Designing a nanobody against an antibiotic biosynthesis monooxygenase family protein

The target is an antibiotic biosynthesis monooxygenase family protein from Aquabacterium sp.

Target sequence, possibly one domain of the protein: MHITRINRFFAKPHLAEDLHEFLNSVLPTLRKAPGCQSAQLLRGKDDPHEFVLIEQWDSVAAHKSGAQIIPPDQFDVVLPMLAKPPTGSYYVAG

Starting nanobody, numbered sequentially along the chain: QVQLVESGGGSVQAGGSLRLSCAASGVTDRILEMGWFRQAPGKQREFVAAIFLRIDKTYYADSVKGRFTITRDNAKNTMYLQMDSLKPEDTAVYYCNALEKAGQWDTKDYWGQGTQVTVSS

Backbone model:
């Protein structure tokens, strides 16, 4: 049983590699969070400034608890790299 | 509640130098990035330089790389733009900008009043 979380991020024009490095750097911590089954980072094939983080969680509650484990200062590092606010949604198997 | 005040603009001959200052005041503890933009007459405002405060990293527009240097004095809450080898094309109003954290994923921009830089041949 799992819930899929998909997050989208868009980098500012000159910050795609910085955002790539940041998102890769948080994957180990995210994968260790209670209830996280997997996490995969994808990069846009046609737009290298777009990044997608696909996660599998035991539940919506587990994902919400996992997000609170990430220290607030890590969000402060990524915010200036973004061209627009990130988005995220939950999905079930179709 | 961030106020930005620029200073240091003026007129200089091509090849000369100027140093711009931007003093930040008010509630400044949530500022994540500070930077400079410029606007020449009849043109859109364009990015010049920025400094990320949490990782202490700097970025420059291609047109100013190697000529301009952005620095910060943490004790004074002041950012500087050292502009060397100035060209007539650098003539513009220069605006200080600060990006404040407004929520977990939200930000707010603050702008100064602008300072005129004029570079003559």
């Amino acid at each position: 049983m799992h819930i899929t979380r998909i997050n989208r991020f868009f980098a500012k024009p000159h910050l795609a590699e910085d955002l790539h490095e940041f998102l890769n750097s948080v994957l180990p911590t995210l994968r260790k969070a209670p209830g996280c089954q997997s996490a995969q980072l994808l990069r846009g094939k046609d737009d290298p400034h777009e990044f997608v983080l696909i996660e599998q969680w035991d539940s919506v509650a587990a994902h919400k608890s996992g997000a609170q484990i990430i220290p607030p200062d890590q969000f402060d590092v990524v915010l200036p790299m973004l061209a627009k606010p990130p988005t995220g949604s939950y999905y079930v198997a179709g | 509640q961030v106020q930005l005040v620029e200073s240091g603009g003026g007129s200089v001959q091509a090849g000369g130098s100027l140093r711009l200052s931007c003093a930040a005041s008010g509630v400044t503890d949530r500022i994540l990035e500070m930077g400079w933009f410029r606007q020449a007459p009849g043109k859109q405002r364009e990015f010049v330089a920025a400094i990320f405060l949490r990782i202490d990293k700097t970025y420059y527009a291609d047109s100013v790389k190697g000529r301009f240097t952005i620095t910060r004095d943490n004790a004074k809450n002041t950012m500087y733009l050292q502009m060397d080898s100035l060209k007539p094309e650098d003539t513009a109003v220069y605006y200080c900008n600060a990006l404040e954290k407004a929520g977990q994923w939200d930000t707010k921009d603050y702008w100064g009043q602008g300072t005129q830089v004029t570079v003559s041949s």

All structures and outcomes described here are computed predictions, not laboratory measurements.

1. What do the binder replacements E33→D in CDR1 and K57→S in CDR2 do to the starting design? The predicted effect is negative. One shortens an acidic side chain and the other removes a positive charge, but neither design settles into a reliable position on the target, so contacts cannot explain the difference. The starting design remains the parent, the best so far, on which the next step builds.

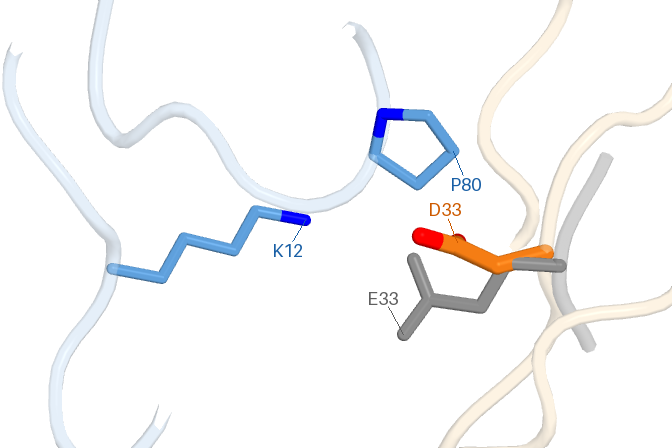
E33→D is shown near target K12 and P80, with the old side chain in gray, the new one in orange and the target's residues in blue. Dashes in these pictures mark polar contacts in a single prediction; the text follows the consensus of the predictions, so the two can differ.

2. How does the binder respond to F52→L and Y59→Q, both in CDR2? Predicted affinity rises. A credible binding arrangement now appears, in which binder L52 rests against target L15 and P80, while binder Q59 lies along target H14 and L15 and hydrogen-bonds to D18. Leucine plausibly suits that nonpolar patch, though this step cannot divide the credit. Both replacements enter the parent.

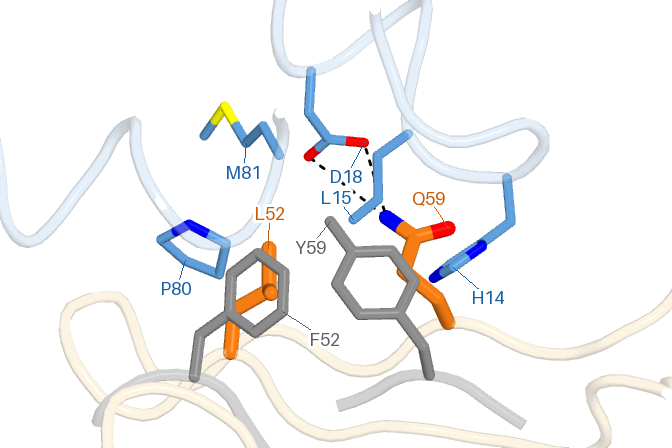
F52→L and Y59→Q are shown with target H14, L15, D18, P80 and M81.

3. What happens with L99→T in CDR3? The design ranks better. The leucine touched target P80, whereas the smaller threonine hydrogen-bonds to target K12. That polar partnership seems to outweigh the packing given up, which also includes binder E33 against target P80, binder K57 against target D18 and binder Q104 against target F75. T99 is carried forward.

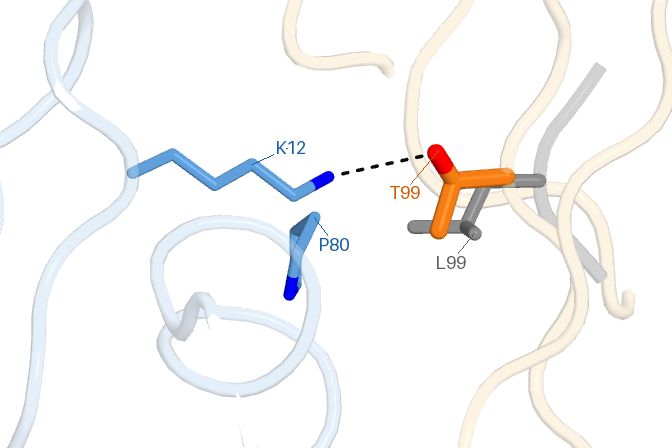
L99→T is shown with target K12 and P80.

4. What comes of pairing K57→S in CDR2 with Q104→Y in CDR3? The pair is predicted to weaken binding. Binder K57 formed salt bridges with target D18 and E21, but serine only grazes D18. Tyrosine does settle against target F75, which the glutamine merely brushed. The lost charge pairing may outweigh that gain, although neither replacement is tested alone. The parent stays.

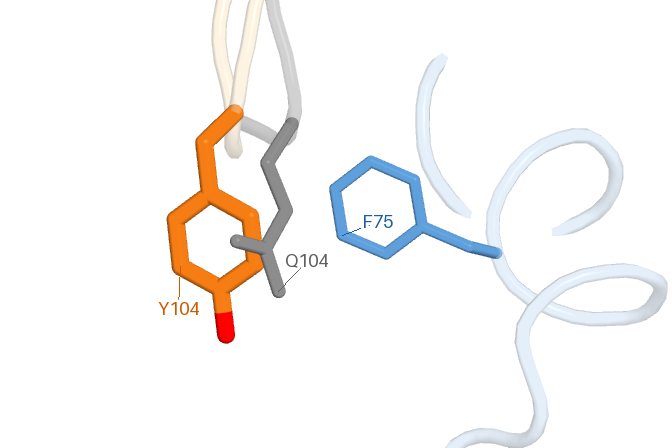
Q104→Y is shown with target F75.

5. Where does L52→Q in CDR2 leave the binder? It is predicted to bind more weakly. Glutamine hydrogen-bonds to target D18, and binder Q59 gains contact with target L15, but leucine's packing against target L15 and P80 disappears. An exposed hydrogen bond competes with water, so it is probably poor payment for uncovering a nonpolar surface. The parent keeps L52.

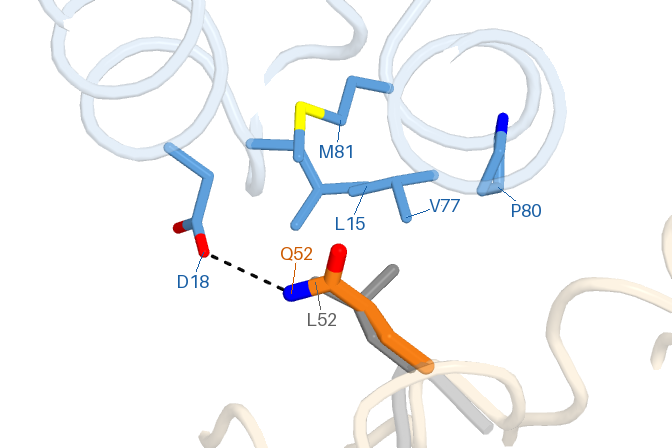
L52→Q is shown with target L15, D18, V77, P80 and M81.

6. What is the effect of D106→T in CDR3? The predicted effect is positive. Aspartate and threonine both just skim target L79 and P85, so the local contacts do not explain it. Elsewhere, binder R54 comes to rest on target V77. Removing a charge beside nonpolar residues might help, as might a small shift in the loop. T106 joins the parent.

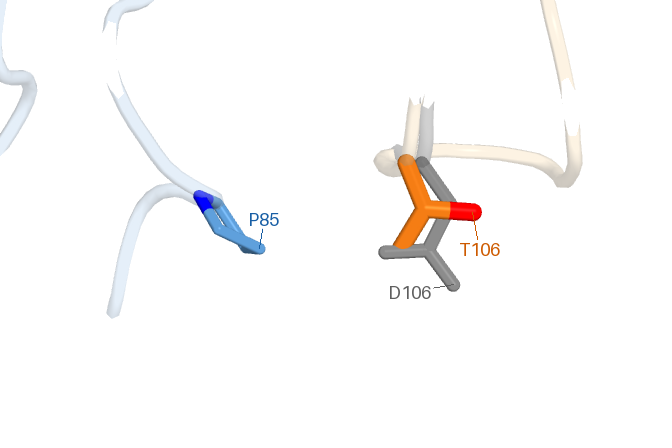
D106→T is shown with target P85.

7. How does Q104→E in CDR3 compare with the parent? Predicted affinity is essentially unchanged. Glutamate has nearly the shape of glutamine, and both make only glancing contact with target F75 and L79. A side chain so loosely engaged can probably stay in water, where its new charge costs little. The replacement is not kept.

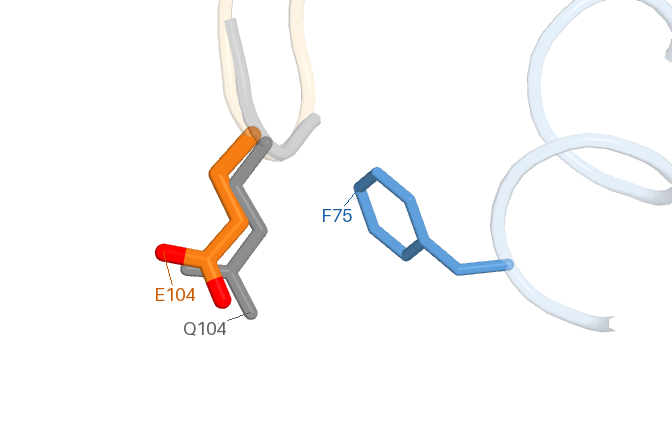
Q104→E is shown with target F75.

8. What follows from L52→E and I55→V, both in CDR2? Predicted affinity falls sharply, and the binder no longer has a dependable placement. In the parent, binder L52 sits against target L15, D18 and P80, and binder I55 against target V77. Glutamate would bring a negative charge to a mostly nonpolar site beside acidic D18, while valine shortens the reach toward V77. Either could contribute, and both are discarded.

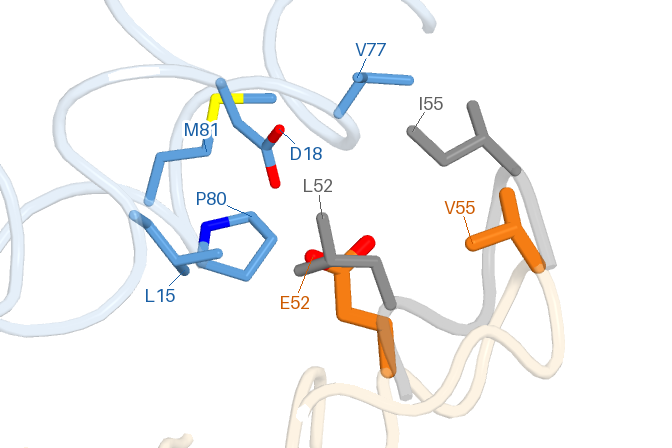
L52→E and I55→V are shown with target L15, D18, V77, P80 and M81.

9. What about A50→I in CDR2 together with T107→L in CDR3? The design ranks worse. Isoleucine presses on target H14 and L15, where alanine hardly reached H14, and leucine keeps the threonine's contact with target L79. Binder E33 and W105 also gain packing, on target P80 and L79 respectively. However, the hydrogen bonds from binder E33 to target H14 and from binder T99 to target K12 are lost. The extra bulk may displace these polar pairs, and the parent stands.

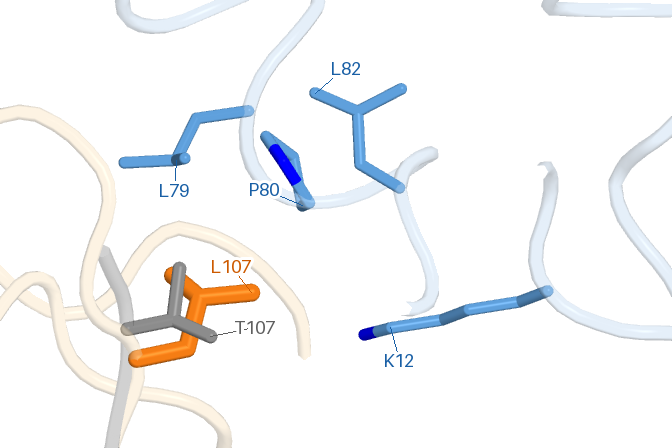
T107→L is shown with target K12, L79, P80 and L82.

10. How do L32→I in CDR1 and T99→E in CDR3 fare? They are predicted to weaken binding greatly. Isoleucine keeps target L79 and P80 but loses D76, and glutamate trades the hydrogen bond to target K12 for a salt bridge. Binder E33 and Q59 gain some packing, while binder K57 loses its salt bridge to target E21. Binder E33 already pairs with K12 in the parent, so another acid may add little, though the altered shape at 32 could equally be responsible. Neither is kept.

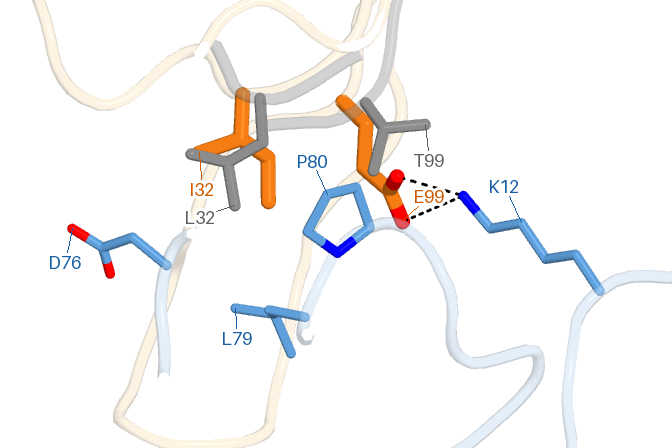
L32→I and T99→E are shown with target K12, D76, L79 and P80.

11. What does L52→Y in CDR2 do? The predicted effect is strongly negative. Leucine fitted against target L15, D18 and P80, but with tyrosine the model finds no convincing way to seat the binder. The large, rigid ring is probably too much for this space, which would also fit the uncertain placement of the starting design with its F52. The parent is unchanged.

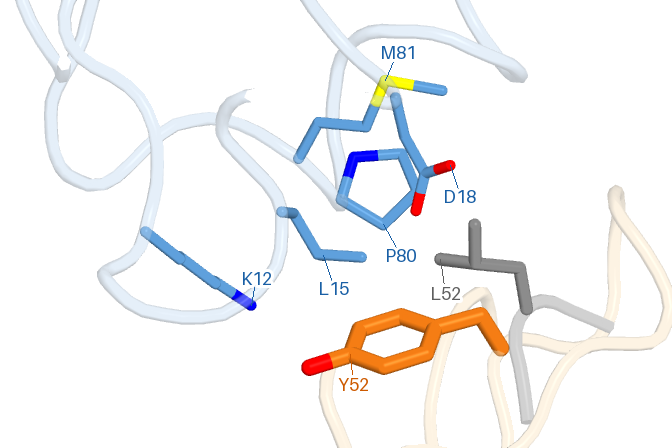
L52→Y is shown with target K12, L15, D18, P80 and M81.

12. What results from combining L32→I in CDR1 with W105→F in CDR3? The design is predicted to bind far more weakly, and its position on the target becomes uncertain. In the parent, binder L32 covers target D76, L79 and P80, while binder W105 spans target F75, L82 and P86. Phenylalanine offers less surface than tryptophan, and isoleucine branches closer to the backbone than leucine. L32→I also features in the large drop at step 10, but is never isolated. Both replacements are dropped.

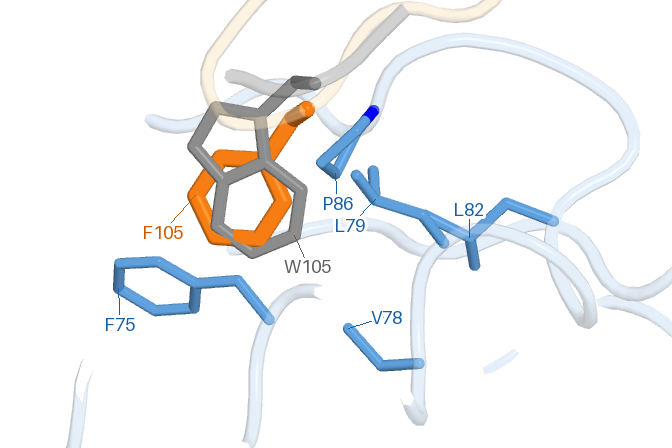
W105→F is shown with target F75, V78, L79, L82 and P86.

13. How does CDR3 respond to G103→S with T107→L? Predicted affinity falls. Glycine lightly touched target L79, whereas serine makes no lasting contact, and leucine at 107 meets L79 as threonine did. The hydrogen bond from binder T99 to target K12 disappears, just as in step 9. That repetition casts suspicion on the shared T107→L, though losing glycine's flexibility could matter too. The parent is retained.

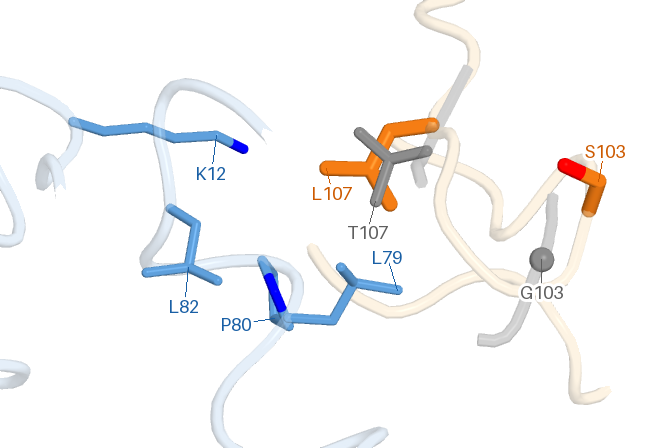
G103→S and T107→L are shown with target K12, L79, P80 and L82.

14. What happens when L52→Y in CDR2 accompanies T107→V in CDR3? The design ranks far worse. No trustworthy complex emerges to compare with the parent, where binder L52 meets target L15, D18 and P80 and binder T107 meets target L79. Tyrosine alone has this effect in step 11, so we learn little about valine except that it offers no rescue. Neither replacement is adopted.

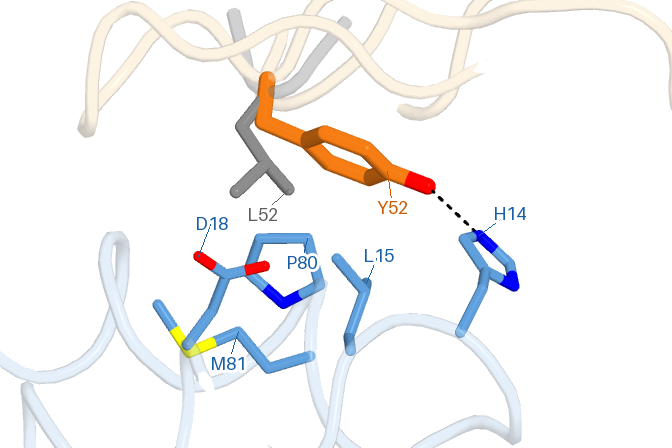
L52→Y is shown with target H14, L15, D18, P80 and M81.

15. What does the binder make of L52→N in CDR2? Predicted affinity falls steeply. Asparagine is close to leucine in size but polar, and it swaps the packing on target L15, D18 and P80 for a hydrogen bond to the backbone of target V77. Binder E33 loses its bonds to target K12 and H14, and binder T99 its bond to K12. New contacts, from binder E33 and T99 to target P80 and from binder F37 to target H14, apparently do not compensate. L52 stays, and seems to hold the neighboring polar pairs in register.

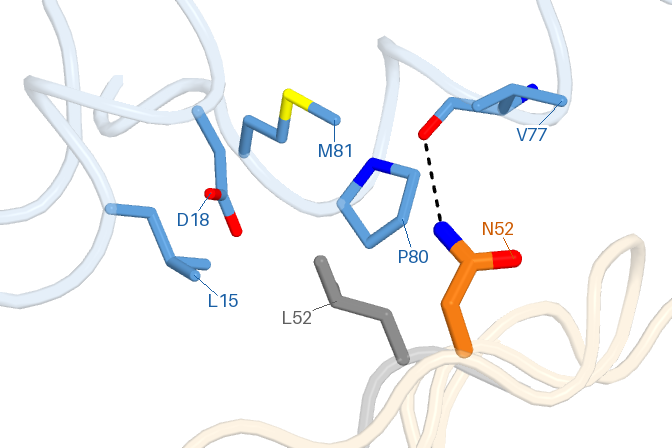
L52→N is shown with target L15, D18, V77, P80 and M81.

16. Where do E33→Y in CDR1 and R54→I in CDR2 lead? The design ranks about the same. Tyrosine gives up the salt bridge to target K12, but keeps a hydrogen bond to target H14 and nestles against H14, L15 and P80. Isoleucine retains contact with target D76 and V77 without arginine's salt bridge to D76. Binder L52 also reaches target M81, and binder Q59 target L15. Added packing may roughly balance the lost charge pairs, and the parent stays.

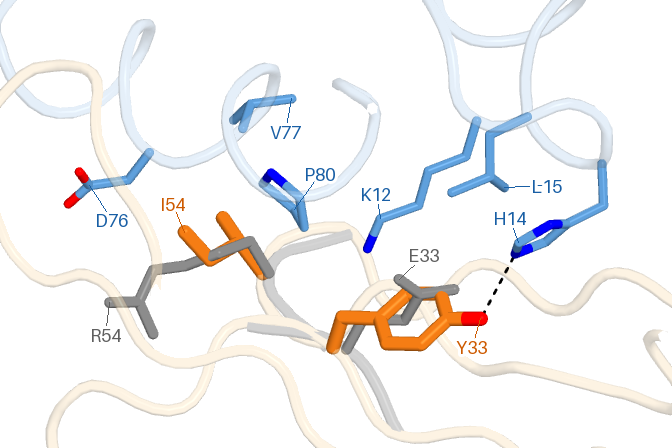
E33→Y and R54→I are shown with target K12, H14, L15, D76, V77 and P80.

17. What is the outcome of Q59→Y in CDR2 with Q104→K in CDR3? The pair is predicted to strengthen binding. Tyrosine, the original residue at 59, preserves the hydrogen bond to target D18 and lays its ring against L15 and D18. Lysine rests on target F75, which glutamine only brushed. Binder K57 loses its salt bridge to target E21, apparently an affordable cost. The credit cannot be split, but the return of Y59 suggests that F52→L drives the gain in step 2. Both replacements enter the parent.

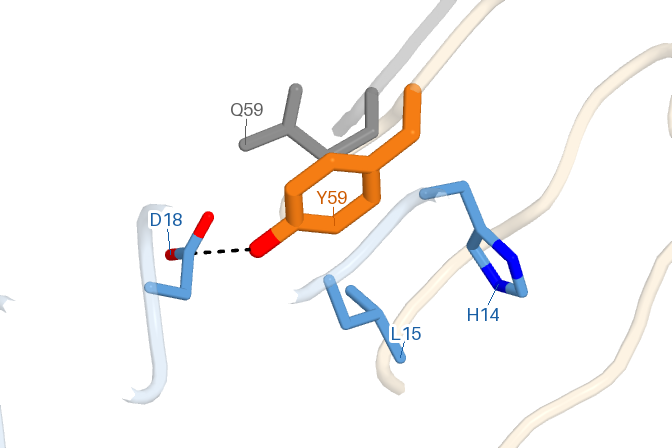
Q59→Y is shown with target H14, L15 and D18.

18. How do L52→V in CDR2 and T99→I in CDR3 affect the design? It is predicted to bind much more weakly. The shorter valine keeps target L15 but loses P80, and isoleucine, lacking a hydroxyl, only skims target K12. Binder Y59 gains contact with target H14, while binder I55 leaves target V77 and binder K101 no longer packs against target F75. Both replacements remove interactions that earlier steps favor, so either may drive the drop. The parent is kept.

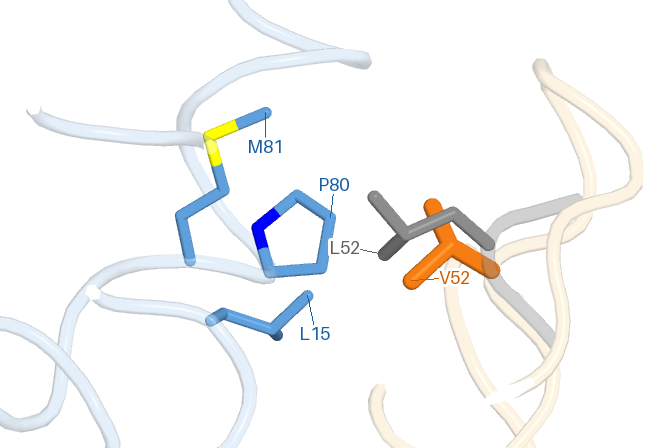
L52→V is shown with target L15, P80 and M81.

The best design overall comes from step 17. It differs from the start by F52→L, L99→T, Q104→K and D106→T and ranks far better, although its modelled interface is only moderately confident.

Final nanobody sequence: QVQLVESGGGSVQAGGSLRLSCAASGVTDRILEMGWFRQAPGKQREFVAAILLRIDKTYYADSVKGRFTITRDNAKNTMYLQMDSLKPEDTAVYYCNATEKAGKWTTKDYWGQGTQVTVSS

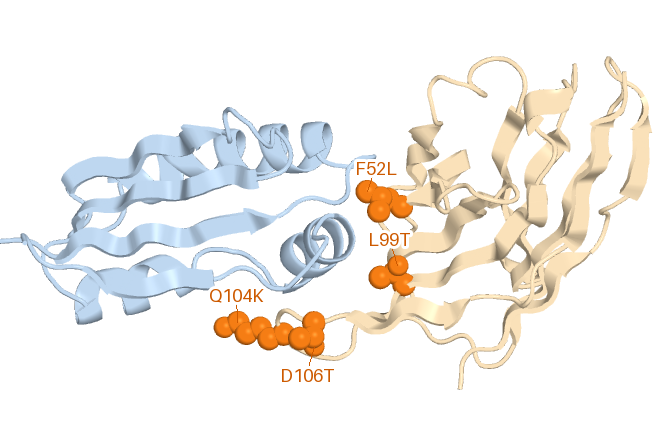
The whole final complex is shown with the target in pale blue, the binder in pale orange and the side chains that differ from the start as orange spheres.

On this target, the predictions favor closely fitted nonpolar packing, with polar partners for K12, H14 and D18. The clearest preference is for leucine at binder position 52, between target L15 and P80. Along the target's helical stretch from F75 to P80, binder L32, I55, K101, K104 and T107 supply further packing, and the broad ring of binder W105 extends from target F75 to the loop residues L82 and P86. These contacts describe the model, but none is shown to be essential by a lone replacement.

Among the polar sites, the predictions favor a small hydrogen-bonding threonine at binder 99 for target K12, and an uncharged threonine over aspartate at binder 106. Binder E33 engages target K12 and H14, with binder F47 also resting against H14. Target D18 is met by binder K57 and Y59, and target D76 by binder R54 and K101. Positions 33 and 54 appear able to trade charge for packing when changed together.

The predictions argue against an aromatic or polar residue at binder 52. With less certainty, since these changes come in pairs, they also disfavor valine there, isoleucine at 32, serine at 57, a smaller ring at 105 and added bulk at 50 or 107. Above all, they discourage giving up the packing on target L15 and P80, or the hydrogen bond to target K12, for a new contact nearby.